User: The target is a carrier domain-containing protein from Actinomycetes.

Target sequence: MSAESTTREQIASVTAEYLATELKISADGISGADALRDLPGADSMKLLRVVSKLERQWDVEFEDEAIFAVKTVDELVALVEKSVGGDLAKS

Starting nanobody binder: QLQLVESGGGLVQAGGSMRLSCAASGSIIGAIMGWHRQAPGKQRELVAAINDAGTAYDDSVKGRFTISRDNTKNTVYLQMNSLKVEDTAVYYCARYERGVLYAANYWGQGTQVTVSS

Structure prediction before any mutation:
Amino acid sequence: MSAESTTREQIASVTAEYLATELKISADGISGADALRDLPGADSMKLLRVVSKLERQWDVEFEDEAIFAVKTVDELVALVEKSVGGDLAKS
Amino acid sequence: QLQLVESGGGLVQAGGSMRLSCAASGSIIGAIMGWHRQAPGKQRELVAAINDAGTAYDDSVKGRFTISRDNTKNTVYLQMNSLKVEDTAVYYCARYERGVLYAANYWGQGTQVTVSS
């Protein structure tokens, strides 16, 4: 059975991997509803680096106000999705 | 209102060293401060950041660049060693606003670093 991977699903997978790597936790233990600051091992410097890696992954630059509003893993995924989709829409 | 002023940029040969400074008009105690760079045709990227608890570096500069600060002078430094042509960029100092994720809301005007072969 073939499963189609959506852009959102791809973004969510990469986001979880970057969080897991930086925080030294299992990606399987990360839920979209999790508050970023409550993830085991989270601190401001590690989360800053996750954001930087996400920007590099898709060659986007997140707006500061949008980053400030993000609280959960799902909201971070949504920010990436919006930024990637905005670039594609402008072509 | 907080102002950030970078200095120390210029022309340097590959393999050389350079030290950048960022003077803040107010206290940097308790803040995340960082350096970003933007090369021609590329987006701005995080190079290094520092807070009370430690430092973080982009993988491309680890072992070559060192971020530091002097809280009494409200100044952040970036010591750049073993410079490469690909380090050529405008370097920006940033101060991050506190939230769940920190975002850089205060930026300097930038200082040009040019590494020649």

All structures and binding outcomes here are computed predictions, plausible but unmeasured.

Is the binder variant with G54M and D58S predicted to bind better than the starting design, worse, or the same?

Advisor: Worse. Binder G54 only grazes target M45, while D58 forms a salt bridge with target R56. Losing that charge may hurt, but the variant has no reliable pose, and the mutations' effects cannot be separated.

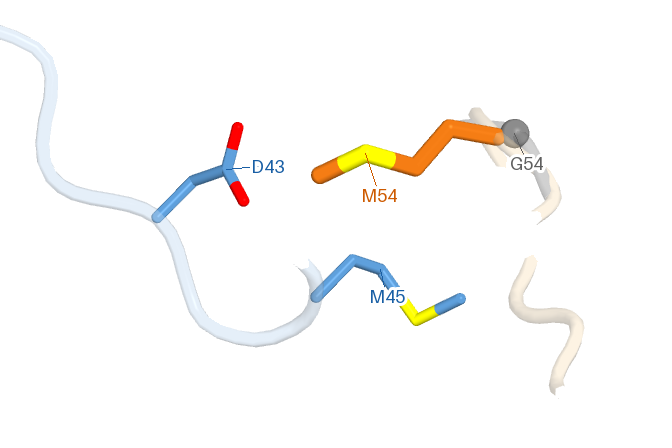
G54M overlaid on the earlier pose, with the old residue gray, the new one orange, and target D43 and M45 blue. Each close-up shows one of several predicted models, with close polar atoms joined by dashes; the description keeps to bonds found in a majority of the models.

User: True or false: G54S with Y102P changes predicted binding very little.

Advisor: False; it improves, making this variant the current lead. S54 still grazes target M45, and P102 rests on target S44 as tyrosine did. Binder E45, A49 and A56 gain packing against target R56, L48 and R49, respectively, and binder K62 no longer sits near the like-charged R49. Proline may stiffen the CDR3 loop, though either mutation could be responsible.

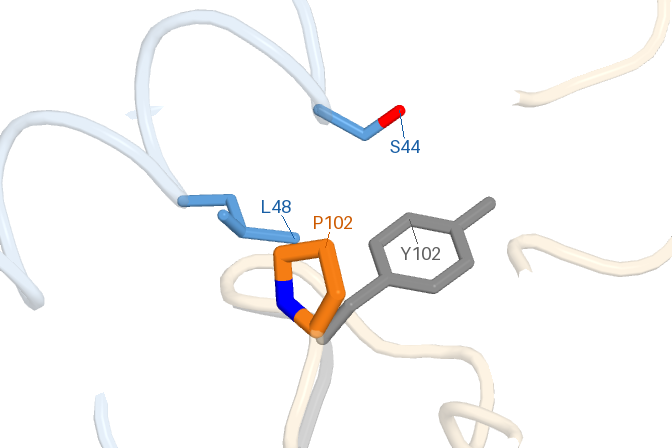
Y102P beside target S44 and L48.

User: Classify A103V as affinity-enhancing, affinity-reducing, or neutral.

Advisor: Affinity-reducing, as modelled. In CDR3, valine keeps alanine's contacts with target D64 and I67 and adds F68. However, binder A49 loses target L48 and binder N105 loses target D64, suggesting that the extra bulk shifts the fit.

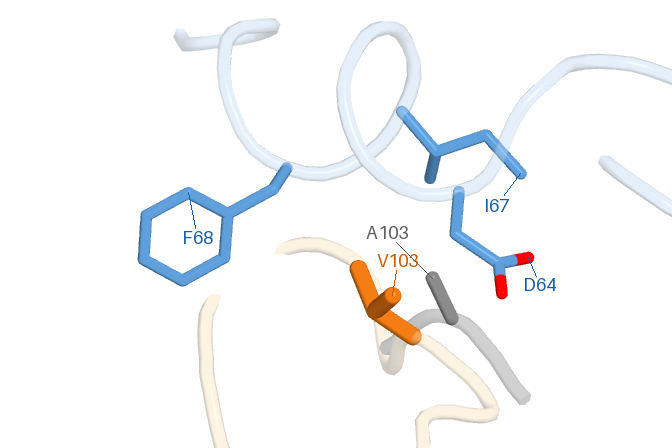
A103V with target D64, I67 and F68.

User: Where does S54I stand relative to the current lead?

Advisor: Far behind in predicted binding. This CDR2 serine just brushes target M45, and isoleucine leaves the binder's placement uncertain. A bulky, branched side chain may suit this part of the loop poorly.

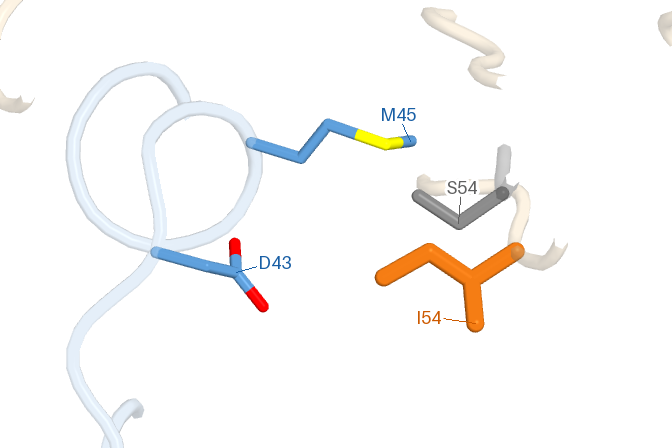
S54I near target D43 and M45.

User: Would you keep N51D or drop it?

Advisor: Either way; predicted binding hardly shifts, so the lead retains N51. Both similarly shaped CDR2 residues lie against target M45. Contacts from binder A56 to target R49 and binder N105 to target D64 disappear at little apparent cost.

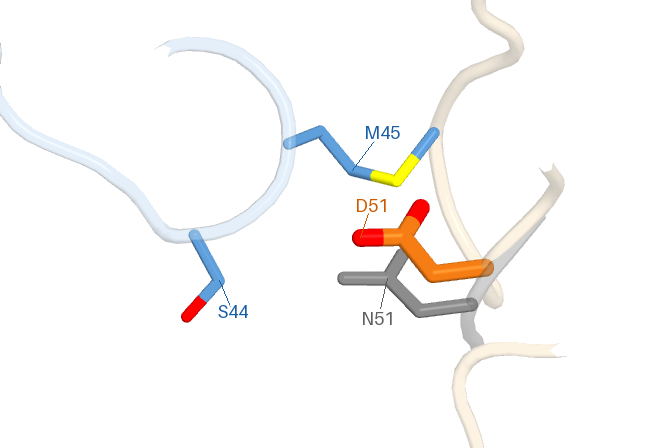
N51D with target S44 and M45.

User: Would you expect L101D to loosen the binder's hold?

Advisor: Yes, it is predicted to loosen greatly. CDR3's L101 nestles among target L36, L47, V51, I67 and V70. Aspartate yields no dependable pose, probably because burying a charge in this hydrophobic pocket is costly.

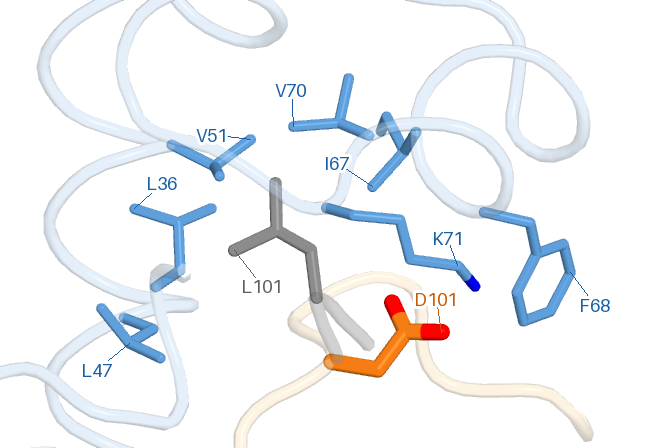
L101D with target L36, L47, V51, I67 and V70.

User: Is L101E better than the current lead, worse, or the same?

Advisor: Far worse, by prediction. Leucine's pocket contacts give way to an uncertain pose. Glutamate is longer than aspartate but presumably pays the same penalty for its charge.

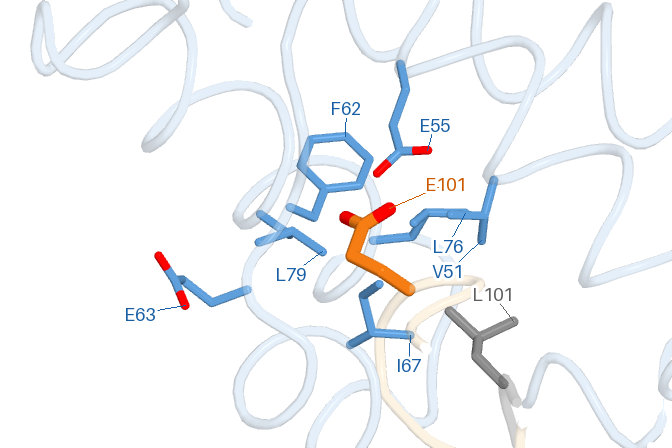
L101E overlaid on the earlier pose, with target V51, E55, F62 and I67.

User: True or false: D58W changes binding very little.

Advisor: False; predicted binding deteriorates sharply, with no clear placement. In the current lead, CDR2's D58 only skims target R49, so its contacts do not explain so large a loss.

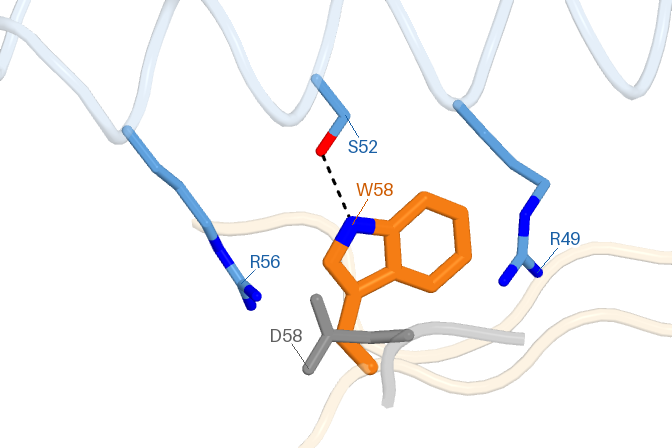
D58W with target R49, S52 and R56.

User: How would you classify the effect of A49Q with V100F on affinity?

Advisor: Strongly affinity-reducing in the prediction. Binder A49 in CDR2 touches target M45 and L48, while V100 in CDR3 meets target R37 and K71. The variant cannot be placed reliably, and either larger side chain might crowd the interface.

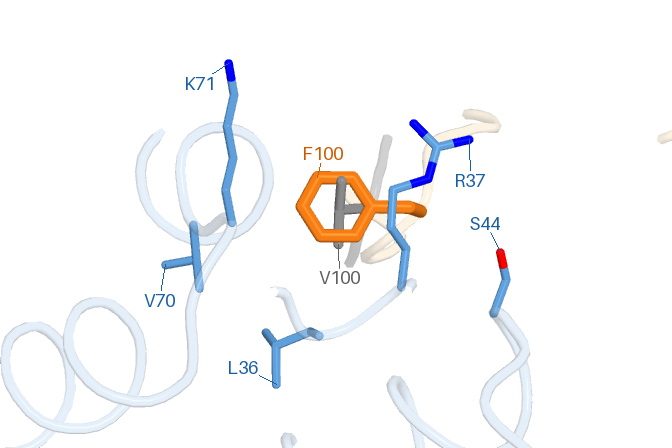
V100F with target L36, R37 and K71.

User: Where does A49M with P102I stand against the current lead?

Advisor: Far behind, as computed, and without a trustworthy pose. In the lead, A49 lies against target M45 and L48, and P102 against target S44. Crowding at 49 or loss of proline's rigidity could be responsible.

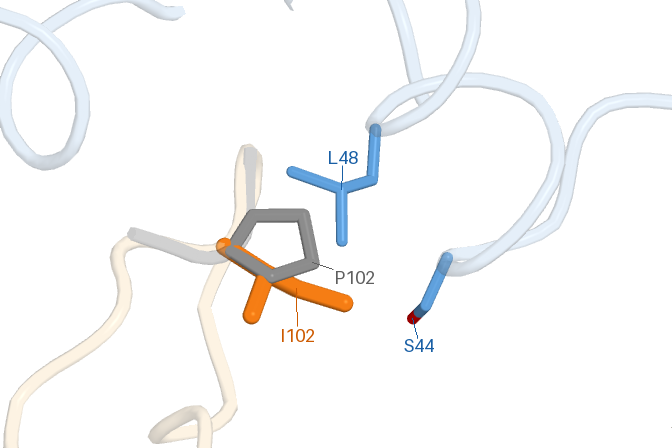
P102I with target S44 and L48.

User: Would you keep E97R or drop it?

Advisor: Keep it; predicted binding improves, and it joins the current lead. Arginine preserves this CDR3 position's packing against target F68 and adds a salt bridge to target E65. A positive charge likely suits this acidic stretch better than a negative one.

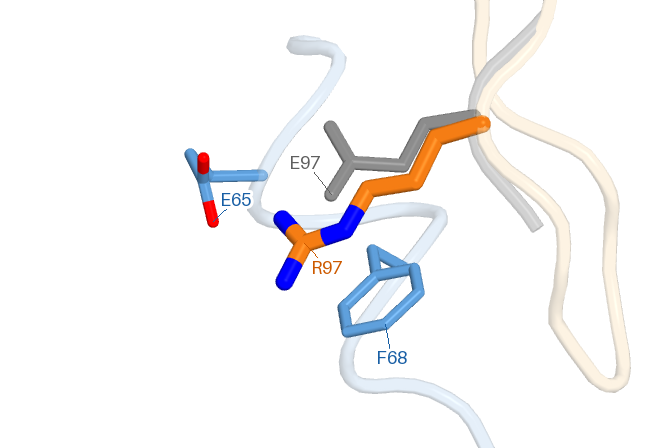
E97R with target E65 and F68.

User: Would you expect R97K to loosen the hold?

Advisor: Yes, the modelled hold loosens. Lysine still touches target F68 but loses the bridge to target E65. Charge alone seems insufficient, and arginine's longer reach and broad hydrogen-bonding tip may matter.

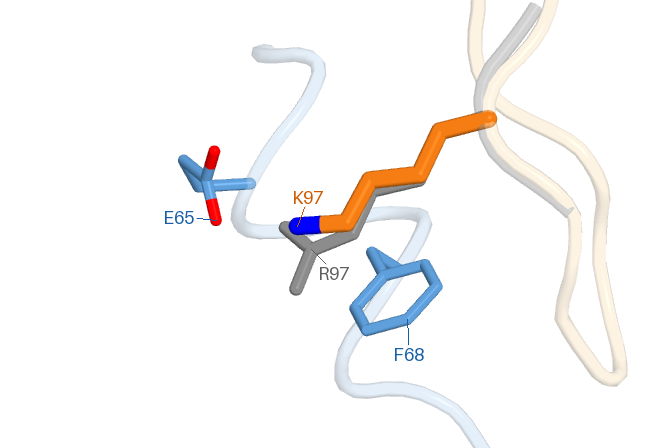
R97K with target E65 and F68.

User: Is P102D better than the current lead, worse, or the same?

Advisor: Much worse in predicted binding. P102 sits against target S44 and L48, whereas aspartate gives no convincing pose. It may both relax the loop and bring a charge against that nonpolar leucine.

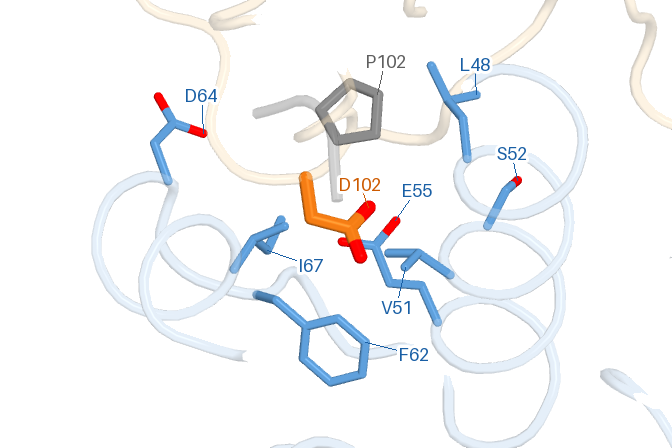
P102D overlaid on the earlier pose, with target L48, V51, E55 and D64.

User: True or false: R97E with P102F changes binding very little.

Advisor: False; computed binding falls steeply, and the pose is uncertain. R97E undoes an earlier gain by removing the arginine that bridges to target E65. P102F replaces the proline against target S44 and L48, but its share of the loss is unknown.

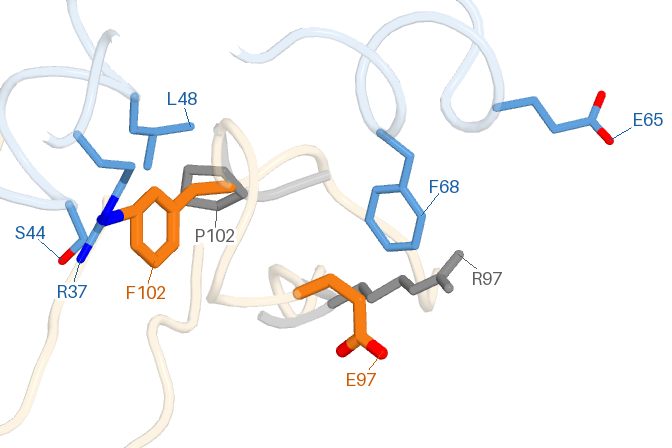
P102F and R97E with target S44, L48, E65 and F68.

User: Classify A56L with L101I as affinity-enhancing, affinity-reducing, or neutral.

Advisor: Affinity-enhancing, by prediction, so both enter the current lead. In CDR2, position 56 trades contact with target R49 for the hydrophobic M45 and L48, while binder L46 and A49 lose touch with L48. I101 keeps leucine's pocket partners. The new packing at 56 is a plausible cause, but neither mutation is tested alone.

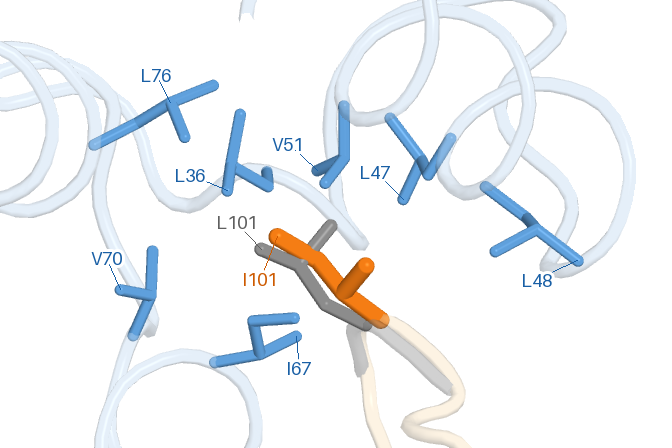
L101I among target L36, L47, V51, I67 and V70.

User: Where does D58W with R97I stand relative to the current lead?

Advisor: Far behind in modelled binding. In this lead, binder D58 bridges to target R56, and binder R97 now to target D64. W58 lies against target S52, K53 and R56, and I97 retains target F68, but both bridges vanish and binder L56 loses target L48. Packing apparently cannot make up for those losses.

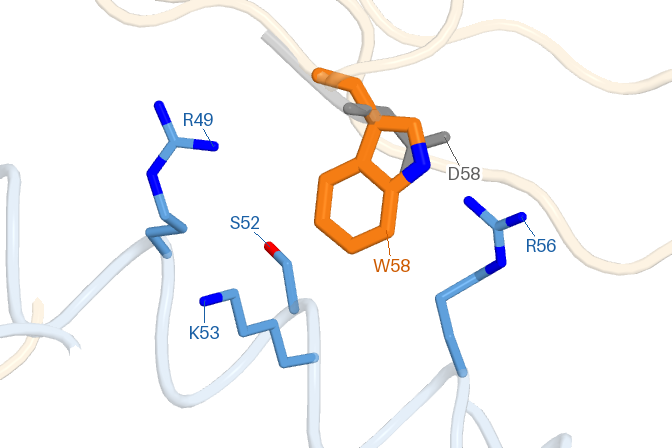
D58W with target S52, K53 and R56.

User: Would you keep or drop S54T with I101Y?

Advisor: Drop it; predicted binding suffers badly. T54 grazes target M45 as serine does, but Y101 retains only V70 of the target's pocket, suggesting that the ring does not fit. Binder R97 also loses its bridge to target D64, and binder A103 loses target I67. New contacts elsewhere, with target S44, L48 and E61, do not compensate. S54T may share the blame.

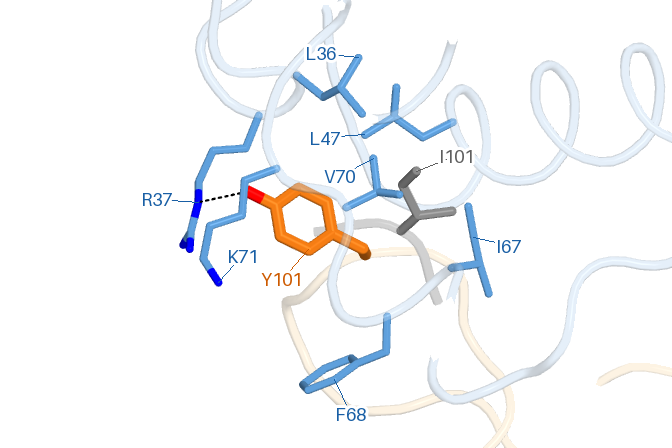
I101Y with target L36, L47, I67 and V70.

User: Would you expect D58G with Y96R to loosen the hold?

Advisor: Yes, severely, according to the prediction, which finds no secure pose. D58G removes the bridge to target R56, and Y96R puts a charge where a CDR3 ring covers target L48. Either could hurt.

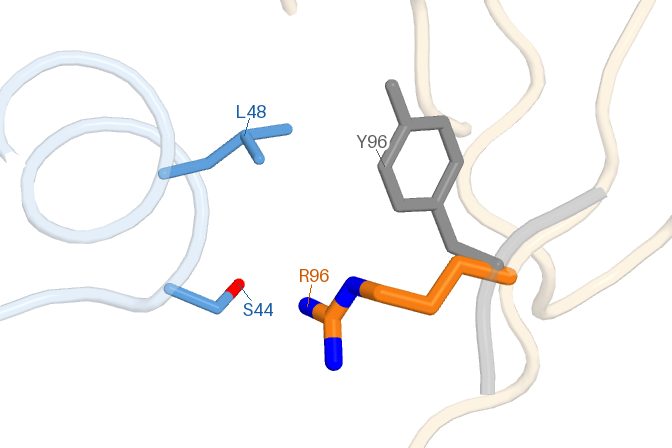
Y96R overlaid on the earlier pose, with target S44 and L48.

User: Is Y57Q better than the current lead, worse, or the same?

Advisor: About the same in predicted binding, so Y57 stays. This CDR2 position keeps its backbone hydrogen bond to target R49, which may explain why the side chain matters little, although binder L56 loses contact with target L48.

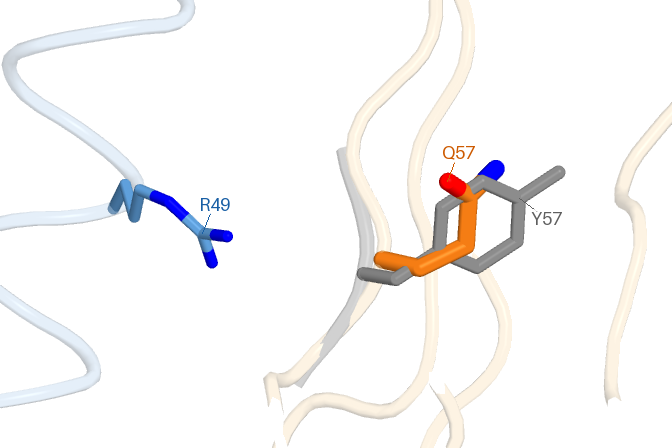
Y57Q beside target R49.

User: Which design is best overall, and what does this target want from a binder?

Advisor: The best carries G54S, A56L, E97R, L101I and Y102P, and is predicted to bind far better than the start, with a confidently modelled interface.

Final sequence: QLQLVESGGGLVQAGGSMRLSCAASGSIIGAIMGWHRQAPGKQRELVAAINDASTLYDDSVKGRFTISRDNTKNTVYLQMNSLKVEDTAVYYCARYRRGVIPAANYWGQGTQVTVSS

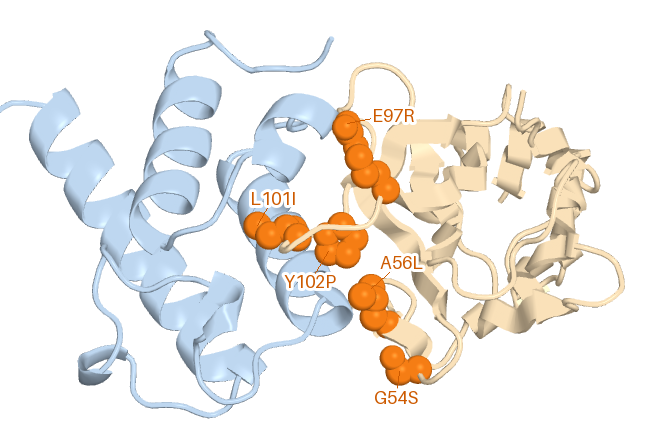
The final complex, with the target pale blue, the binder pale orange and the mutated side chains as orange spheres.

The predictions favor leucine or isoleucine at binder position 101, filling the pocket of target L36, L47, V51, I67 and V70. Binder I32, L56 and Y96 add hydrophobic cover over target M45 and L48. Proline at 102 and small residues at 49, 54 and 103 appear to suit the binder, though evidence for 49 comes only from paired mutations.

Around this core, they favor complementary charges: binder R97 near target D64 and E65, binder E45 and D58 against target R56, binder D59 against target R49, and binder R44 against target E61. N51D and Y57Q are tolerated.

They disfavor acidic residues at binder 101 or 102, lysine or glutamate in place of R97, tryptophan at 58, isoleucine at 54, valine at 103 and, less certainly, tyrosine at 101.